The target is the ferredoxin component of a bacterial naphthalene 1,2-dioxygenase/salicylate 5-hydroxylase system, a small electron carrier. The binder is a 122-residue nanobody, numbered sequentially rather than by an antibody scheme.

Target sequence: MTAPEGYVAVKRYDEIPEGGIVPFEVDDDERILVKLEGKIYALSGICTHEYAELAEGDLEDHVIYCPLHGSGFDLETGRVTALPATQPLPVYDVQVVDGVVYVSREPRQG

Starting nanobody: QVQLQESGGGLVQPGGSLTLSCAASGYSISTYYMGWFRQAPGKENEGVAAISPSGDSTTYADSVKGRFTISRDNAKDTVYLRMNSLKPEDTAIYYCASKDPKVRRSKESQYWGQGTQVTVSS

Predicted complex (target, then binder):
């Protein structure tokens, strides 16, 4: 299987549990995959307020909450939904091809 | 219970200034992060500015850096947003928000104000 241009293979779709947050790296950039209602989201794994690993955070209502101070980010857009972060979280395009999750190297422009 | 009430919105010309106030009641804000969000017509809500409980740390969205200043007066349970060099794209409803950093993993940890309209038009 050859990755789509500009994408990297990360993990098999079936290995990601529903409601799971799975950390991964692309070129030393910490990211997370999130499976929610069958859809895969890819985002930066580091809170934009202060360093904290979002893989240790919580999901509620399509929002991931930072474990340190509770900054919230929308899974689809990365927009801040809860203080204290003010900068959006980078998000990445995802493709699932033949049961494999591919994530774009570059963040979605938005 | 906790209530946040914004004031100071209005109509202003491009290049003008406004200062928004947010008065908290029903609790002390001294242990809370405070901040401002805004929602422009047809757009999603976005973060604008945040300030730590002590006031020692502030953050700003890139679109407002250098033009907006957040401050707080814990004795009055009030937060301010001083907005200078206003542009038409700053037109929005501005909301004050209060976040308890110790209750970090639920939307119940953040309280919202009612909103105040800012319109920047010539």
């Amino acid at each position: 299987m050859t990755a789509p241009e500009g994408y990297v293979a990360v993990k098999r779709y079936d290995e990601i549990p529903e409601g799971g947050i799975v950390p991964f790296e692309v070129d030393d950039d910490e990211r997370i995959l999130v499976k929610l209602e069958g859809k895969i989201y890819a985002l930066s794994g580091i809170c934009t307020h202060e360093y904290a690993e979002l893989a240790e955070g919580d999901l509620e209502d399509h929002v991931i909450y930072c474990p340190l101070h509770g900054s919230g980010f929308d899974l689809e857009t990365g927009r801040v939904t809860a203080l204290p972060a003010t900068q959006p979280l980078p998000v990445y395009d995802v493709q699932v091809v033949d049961g494999v999750v591919y994530v774009s190297r570059e963040p979605r422009q938005g | 219970q906790v209530q946040l009430q914004e004031s100071g919105g209005g109509l202003v010309q491009p290049g003008g200034s406004l200062t928004l106030s947010c008065a908290a009641s029903g609790y002390s804000i001294s242990t809370y992060y405070m901040g401002w969000f805004r929602q422009a017509p047809g757009k999603e809500n976005e973060g604008v500015a945040a300030i730590s409980p002590s006031g020692d740390s502030t953050t700003y969205a890139d679109s407002v850096k250098g033009r907006f200043t957040i401050s707080r007066d814990n004795a009055k349970d009030t937060v301010y947003l001083r907005m200078n060099s206003l542009k038409p794209e700053d037109t929005a409803i501005y909301y004050c928000a209060s976040k308890d950093p110790k209750v970090r993993r639920s939307k119940e940890s953040q309280y919202w104000g009612q909103g105040t309209q800012v319109t920047v038009s010539s």

The site on the target includes a loop running from R79 to Q87, histidines H49 and H69, and strands carrying Y65 and the acidic D58 and E60. The nanobody meets it with all three CDR loops and part of its framework. All structures and outcomes here are computed rather than measured, so the binding effects may be mistaken. Each variant makes its swaps on the current lead, the best binder so far, and is compared with it.

Would M to T at position 34 and S to G at position 106 strengthen the predicted grip? M34 in CDR1 only grazes target L83, and S106 in CDR3 grazes target E60 and Y65.

Result: Yes, predicted binding strengthens, and this becomes the current lead. The backbone of G106 hydrogen-bonds to target Y65, and binder T59 bonds to the backbone of target P84. Binder R105 shifts its salt bridge from target D58 to E60, while binder K107 loses its bridge to target D61. Glycine may let CDR3 settle better, though T34 could contribute too.

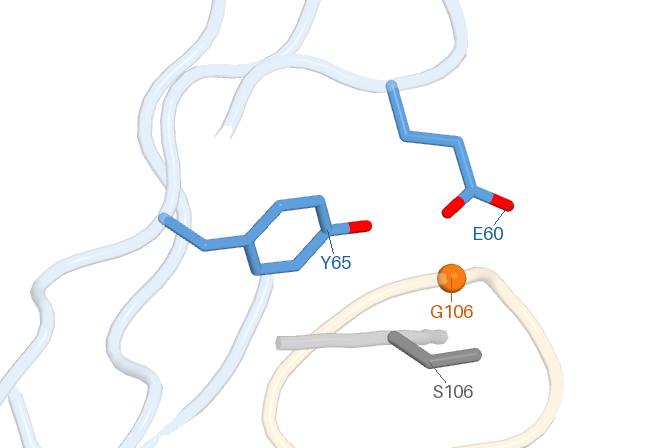
S to G at position 106 beside target E60 and Y65, with the old side chain gray, the new one orange and target residues blue. Each close-up shows one of several predicted models, with close polar atoms joined by dashes; the text counts only contacts that most of the models share.

Are K to H at position 99 and R to Y at position 105 a predicted gain, loss or neutral change? In CDR3, K99 bonds to the backbone of target G70 and packs against G70 and L83. R105 lies against target D58, E60 and Y65, pairing with E60's charge.

Result: A predicted loss. H99 bonds to the backbone of target H69 but gives up L83, and Y105 only brushes E60. Histidine may be too short to span this spot.

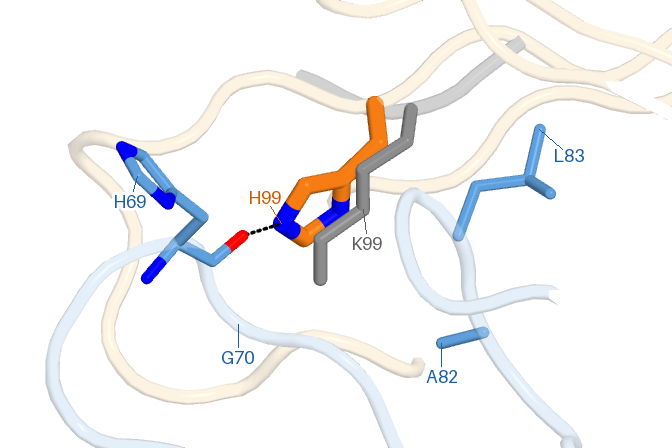
K to H at position 99, near target H69, G70 and L83.

Should we expect worse binding from Y to D at position 33, G to P at position 35 and R to F at position 105? Y33 in CDR1 rests on target H69 and P84, G35 skims target L83, and R105 holds its salt bridge.

Result: Yes, far worse in the prediction, with no reliable pose. Aspartate puts charge where a ring packed, and proline may distort the binder's strand, but the culprit is unclear.

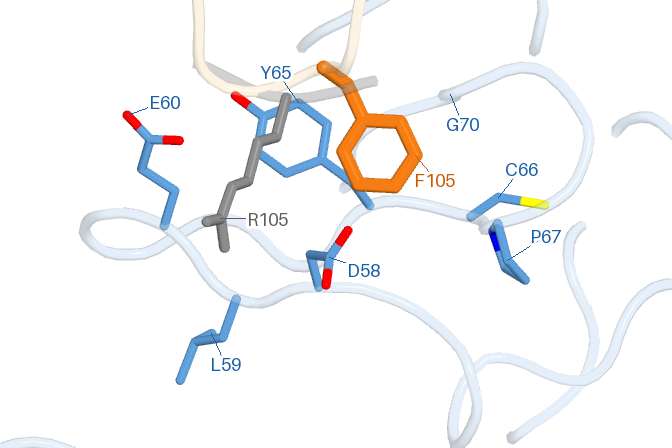
R to F at position 105, near target D58, E60 and Y65.

Would Y to I at position 33 and S to G at position 109 tighten the modelled grip? Y33 sits on target H69 and P84, while S109 in CDR3 has no lasting contact.

Result: No, the modelled grip weakens. I33 reaches target L83 and P84 but leaves H69, and binder F37 loses target T81 and A82. A branched chain probably replaces a flat ring poorly here.

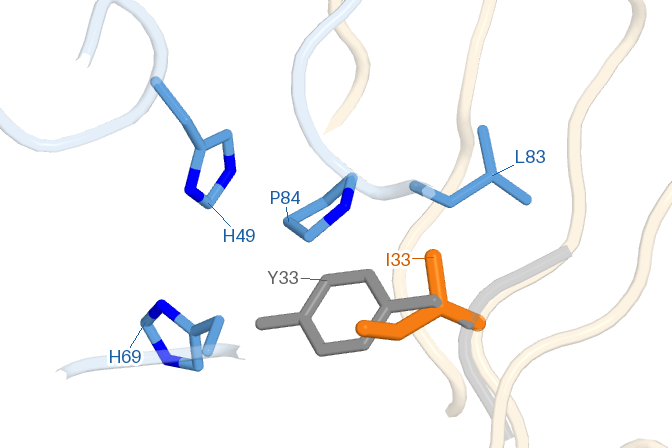
Y to I at position 33, near target H69, L83 and P84.

Gain, loss or neutral for predicted binding: K to S at position 99, R to I at position 104 and R to Y at position 105? These CDR3 residues contact target G70 and L83, P67, and the D58, E60 and Y65 patch, respectively.

Result: A large predicted loss, with no dependable placement. Three positive charges disappear near an acidic surface, and serine probably lacks the reach of K99.

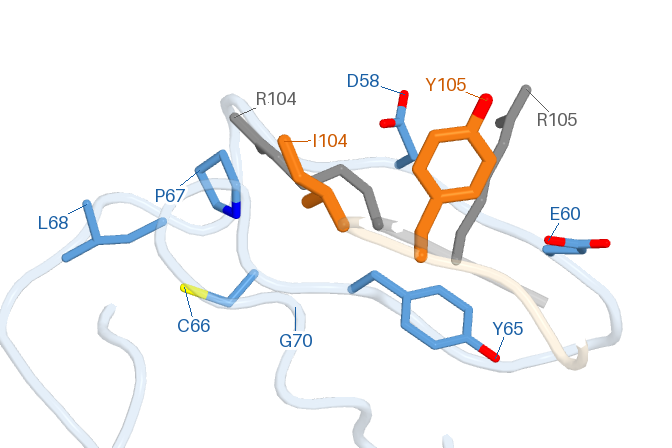
R to I at position 104 and R to Y at position 105, near target D58, E60, Y65 and P67.

Is binding expected to suffer with A to V at position 50, K to R at position 99 and S to K at position 109? A50 in CDR2 touches target P84, K99 holds target G70 and L83, and S109 has no steady partner.

Result: Yes, predicted binding is much worse. R99 bonds to the backbone of target H69, and V50 contacts target L83, P84 and T86. However, binder Y33 loses target H69, and binder T59 loses its bond to P84. Valine may crowd a snug spot.

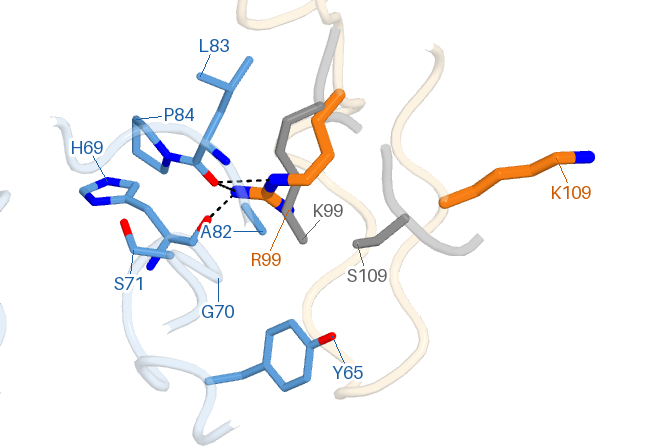
K to R at position 99 and S to K at position 109, with target H69, G70 and L83.

Would T to D at position 31, Y to F at position 33 and R to Y at position 105 improve the computed hold? T31 in CDR1 makes no regular contact, Y33 covers target H69 and P84, and R105 bridges to target E60.

Result: Yes, computed binding improves, making this the current lead. F33 adds target H49, and Y105 lies across target D58, E60 and Y65, although binder R104 slips off target P67. Broad packing may make up for the salt bridge. Y105 also appeared in two losing variants, so its company seems to matter.

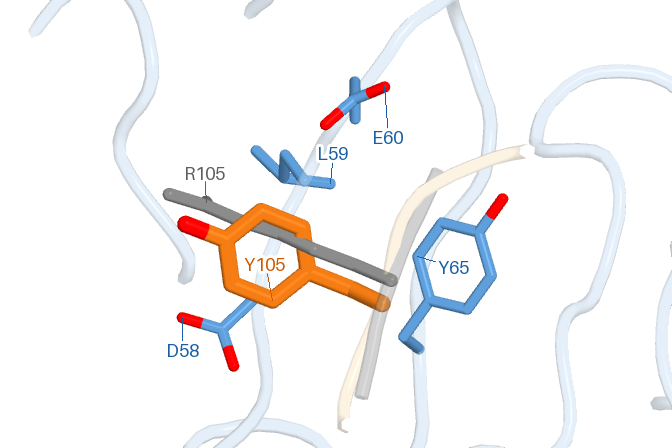
R to Y at position 105, near target D58, E60 and Y65.

Do F to Y at position 33, Y to R at position 105 and G to S at position 106 make a predicted gain, a loss or neither? F33 contacts target H49, H69 and P84, Y105 covers target D58, E60 and Y65, and G106 skims the last two.

Result: A predicted loss. Y33 keeps the same partners, but R105 engages only target D58, and binder K99 loses its bond to target G70. One salt bridge seems a poor trade for wider coverage.

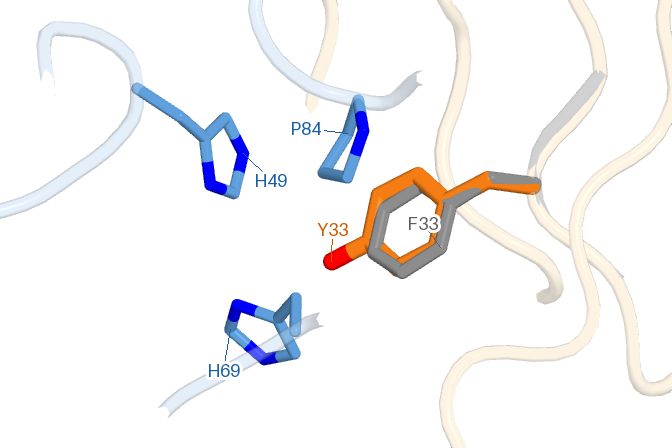
F to Y at position 33, near target H49, H69 and P84.

Should S to D at position 98 and G to K at position 106 lower predicted binding? Both CDR3 residues make only glancing contact, S98 with target L83 and G106 with target E60 and Y65.

Result: Yes, the predicted drop is large. K106 packs against target E60 and bonds to it through the backbone, while D98 has no stable contact. The contacts do not explain the drop, though aspartate may be unwelcome near greasy L83.

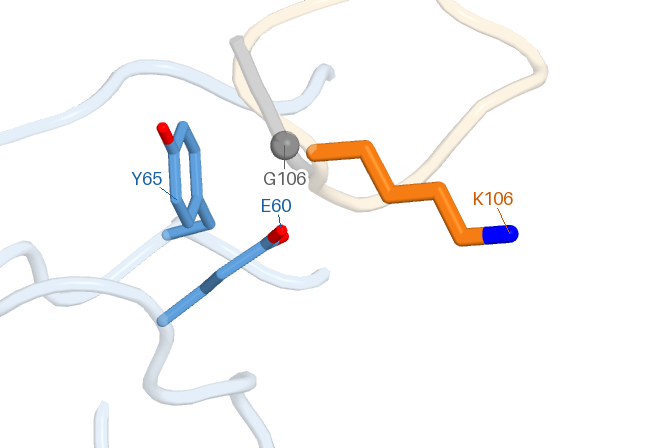
G to K at position 106, near target E60 and Y65.

Would F to T at position 33, G to A at position 35 and R to K at position 104 strengthen the predicted grip? F33 rests on target H49, H69 and P84, G35 grazes target L83, and R104 brushes target Y65, C66, P67 and G70.

Result: No, predicted binding falls sharply, and no convincing pose emerges. Threonine removes the ring, and even a methyl group may be too much at 35.

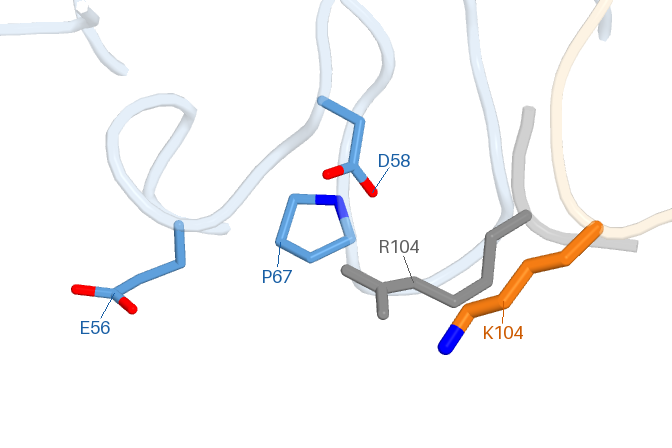
R to K at position 104, near target E56, D58 and P67.

For predicted binding, are K to R at position 99 and V to I at position 103 a gain, a loss or neutral? K99 engages target G70 and L83, while V103 in CDR3 makes no persistent contact.

Result: A predicted gain, and the new current lead. R99 keeps that packing and bonds to the backbones of both target H69 and L83. Binder Y60 and K107 add backbone bonds to target T86 and E60, though binder F33 loses target H49. Arginine's forked tip plausibly ties two target segments together, but I103 could help indirectly. R99's earlier failure may therefore reflect its companion swaps.

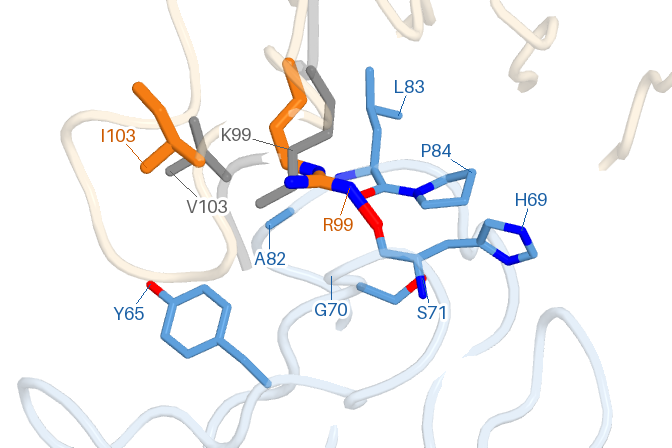
K to R at position 99 and V to I at position 103, with target H69, G70 and L83.

Should we expect weaker binding from A to L at position 50 and Y to L at position 105? A50 meets target P84, and Y105 spans target D58, E60 and Y65.

Result: Yes, predicted binding is much weaker. L50 adds target L83, but L105 hardly reaches its patch, and binder Y60 and D62 lose backbone bonds to target T86 and Q87. Bulk at 50 may push the target's loop away.

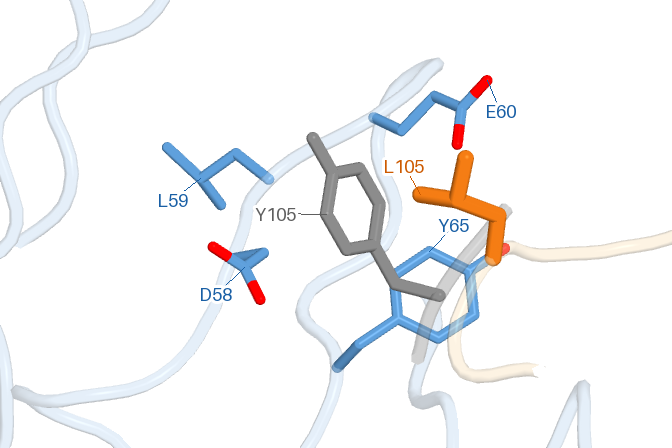
Y to L at position 105, near target D58, E60 and Y65.

Would G to S at position 35, R to K at position 99 and E to D at position 108 firm up the modelled grip? G35 skims target L83, R99 links target H69 and L83, and E108 in CDR3 has no regular partner.

Result: No, modelled binding is far weaker, without a trustworthy pose. Lysine served at 99 in earlier leads, so suspicion falls more on 35, where every replacement has accompanied a lost pose.

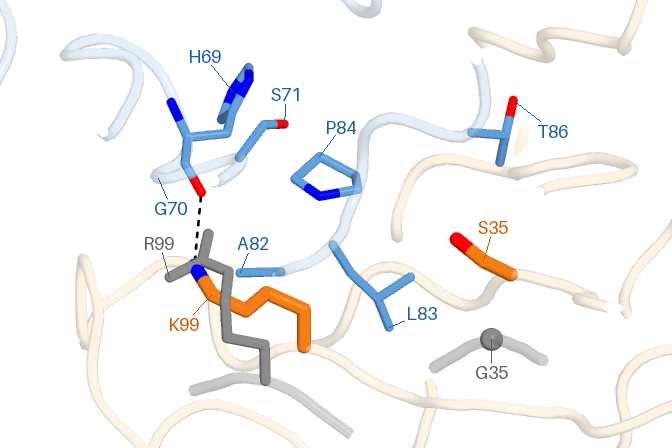
R to K at position 99 and G to S at position 35, near target H69, G70 and L83.

Gain, loss or neutral in the prediction: R to L at position 99 and G to D at position 106? R99 bonds to the backbones of target H69 and L83, and G106 lies lightly against target E60 and Y65.

Result: A large predicted loss, with no settled pose. Leucine's side chain cannot hydrogen-bond, and aspartate may repel target E60.

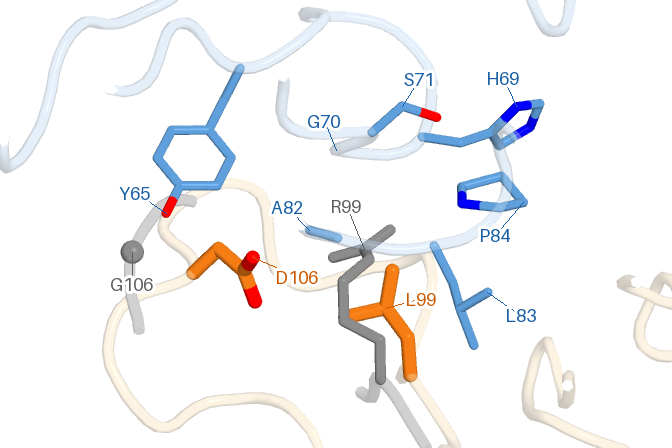
R to L at position 99 and G to D at position 106, with target Y65, H69, G70 and L83.

Is worse binding expected from T to E at position 34, R to N at position 104 and Y to L at position 105? T34 and R104 just graze target L83 and G70, respectively, while Y105 covers target D58, E60 and Y65.

Result: Yes, worse than the current lead in the prediction. E34 and N104 remain peripheral, and L105 keeps target D58 and Y65 but loses E60. Leucine probably offers too little surface, and the added negative charge may also cost something.

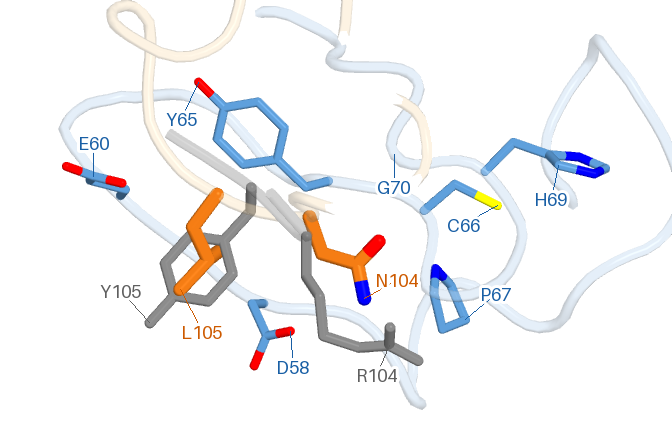
Y to L at position 105 and R to N at position 104, near target D58, E60, Y65 and P67.

Would F to Y at position 33, R to K at position 99 and Y to R at position 105 strengthen predicted binding? F33 packs against target H69, L83 and P84, R99 links target H69 and L83, and Y105 spans target D58, E60 and Y65.

Result: No, the predicted grip weakens. R105 forms a salt bridge with target E60, but Y33 loses target L83, and K99 bonds only to target G70. Weaker anchoring around L83 may outweigh the charge pair.

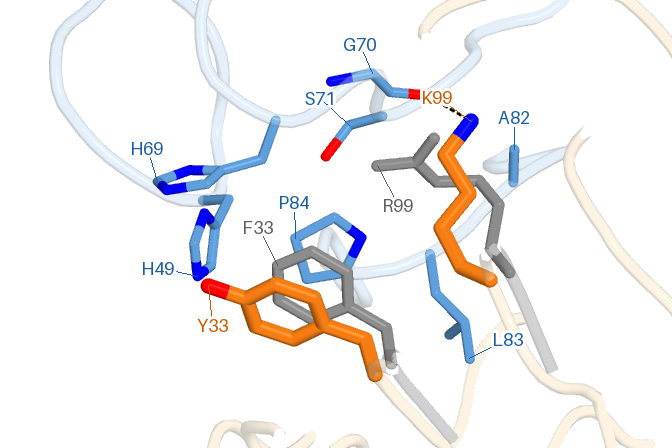
R to K at position 99 and F to Y at position 33, near target H69, G70, L83 and P84.

The best design overall is the eleventh variant, predicted to bind far better than the start, with a confidently modelled interface. It carries D31, F33, T34, R99, I103, Y105 and G106.

Final nanobody: QVQLQESGGGLVQPGGSLTLSCAASGYSISDYFTGWFRQAPGKENEGVAAISPSGDSTTYADSVKGRFTISRDNAKDTVYLRMNSLKPEDTAIYYCASRDPKIRYGKESQYWGQGTQVTVSS

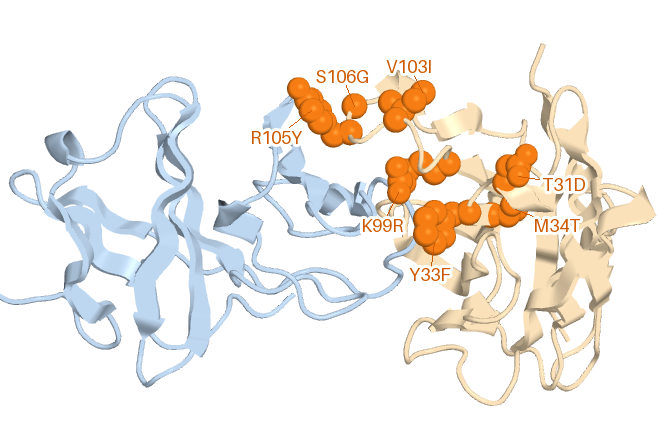
The final complex, with the target pale blue, the binder pale orange and side chains that differ from the start as orange spheres.

No swap was tested alone, so the lessons are inferences. The predictions favor a binder that surrounds target L83 and P84, with an aromatic ring at position 33, best seen as phenylalanine, and a long hydrogen-bond donor at 99, preferably arginine. On target D58, E60 and Y65, they favor a broad tyrosine at 105, followed by a flexible glycine at 106.

Unchanged binder residues complete the interface. F37 packs against target V80 and L83, E44 pairs with target R79, and T59, Y60, D62 and Q110 hydrogen-bond along the same target loop.

The predictions argue against any side chain at 35, anything larger than alanine at 50, losing the ring at 33, shorter residues at 99, leucine at 105, and charge at 98 or 106.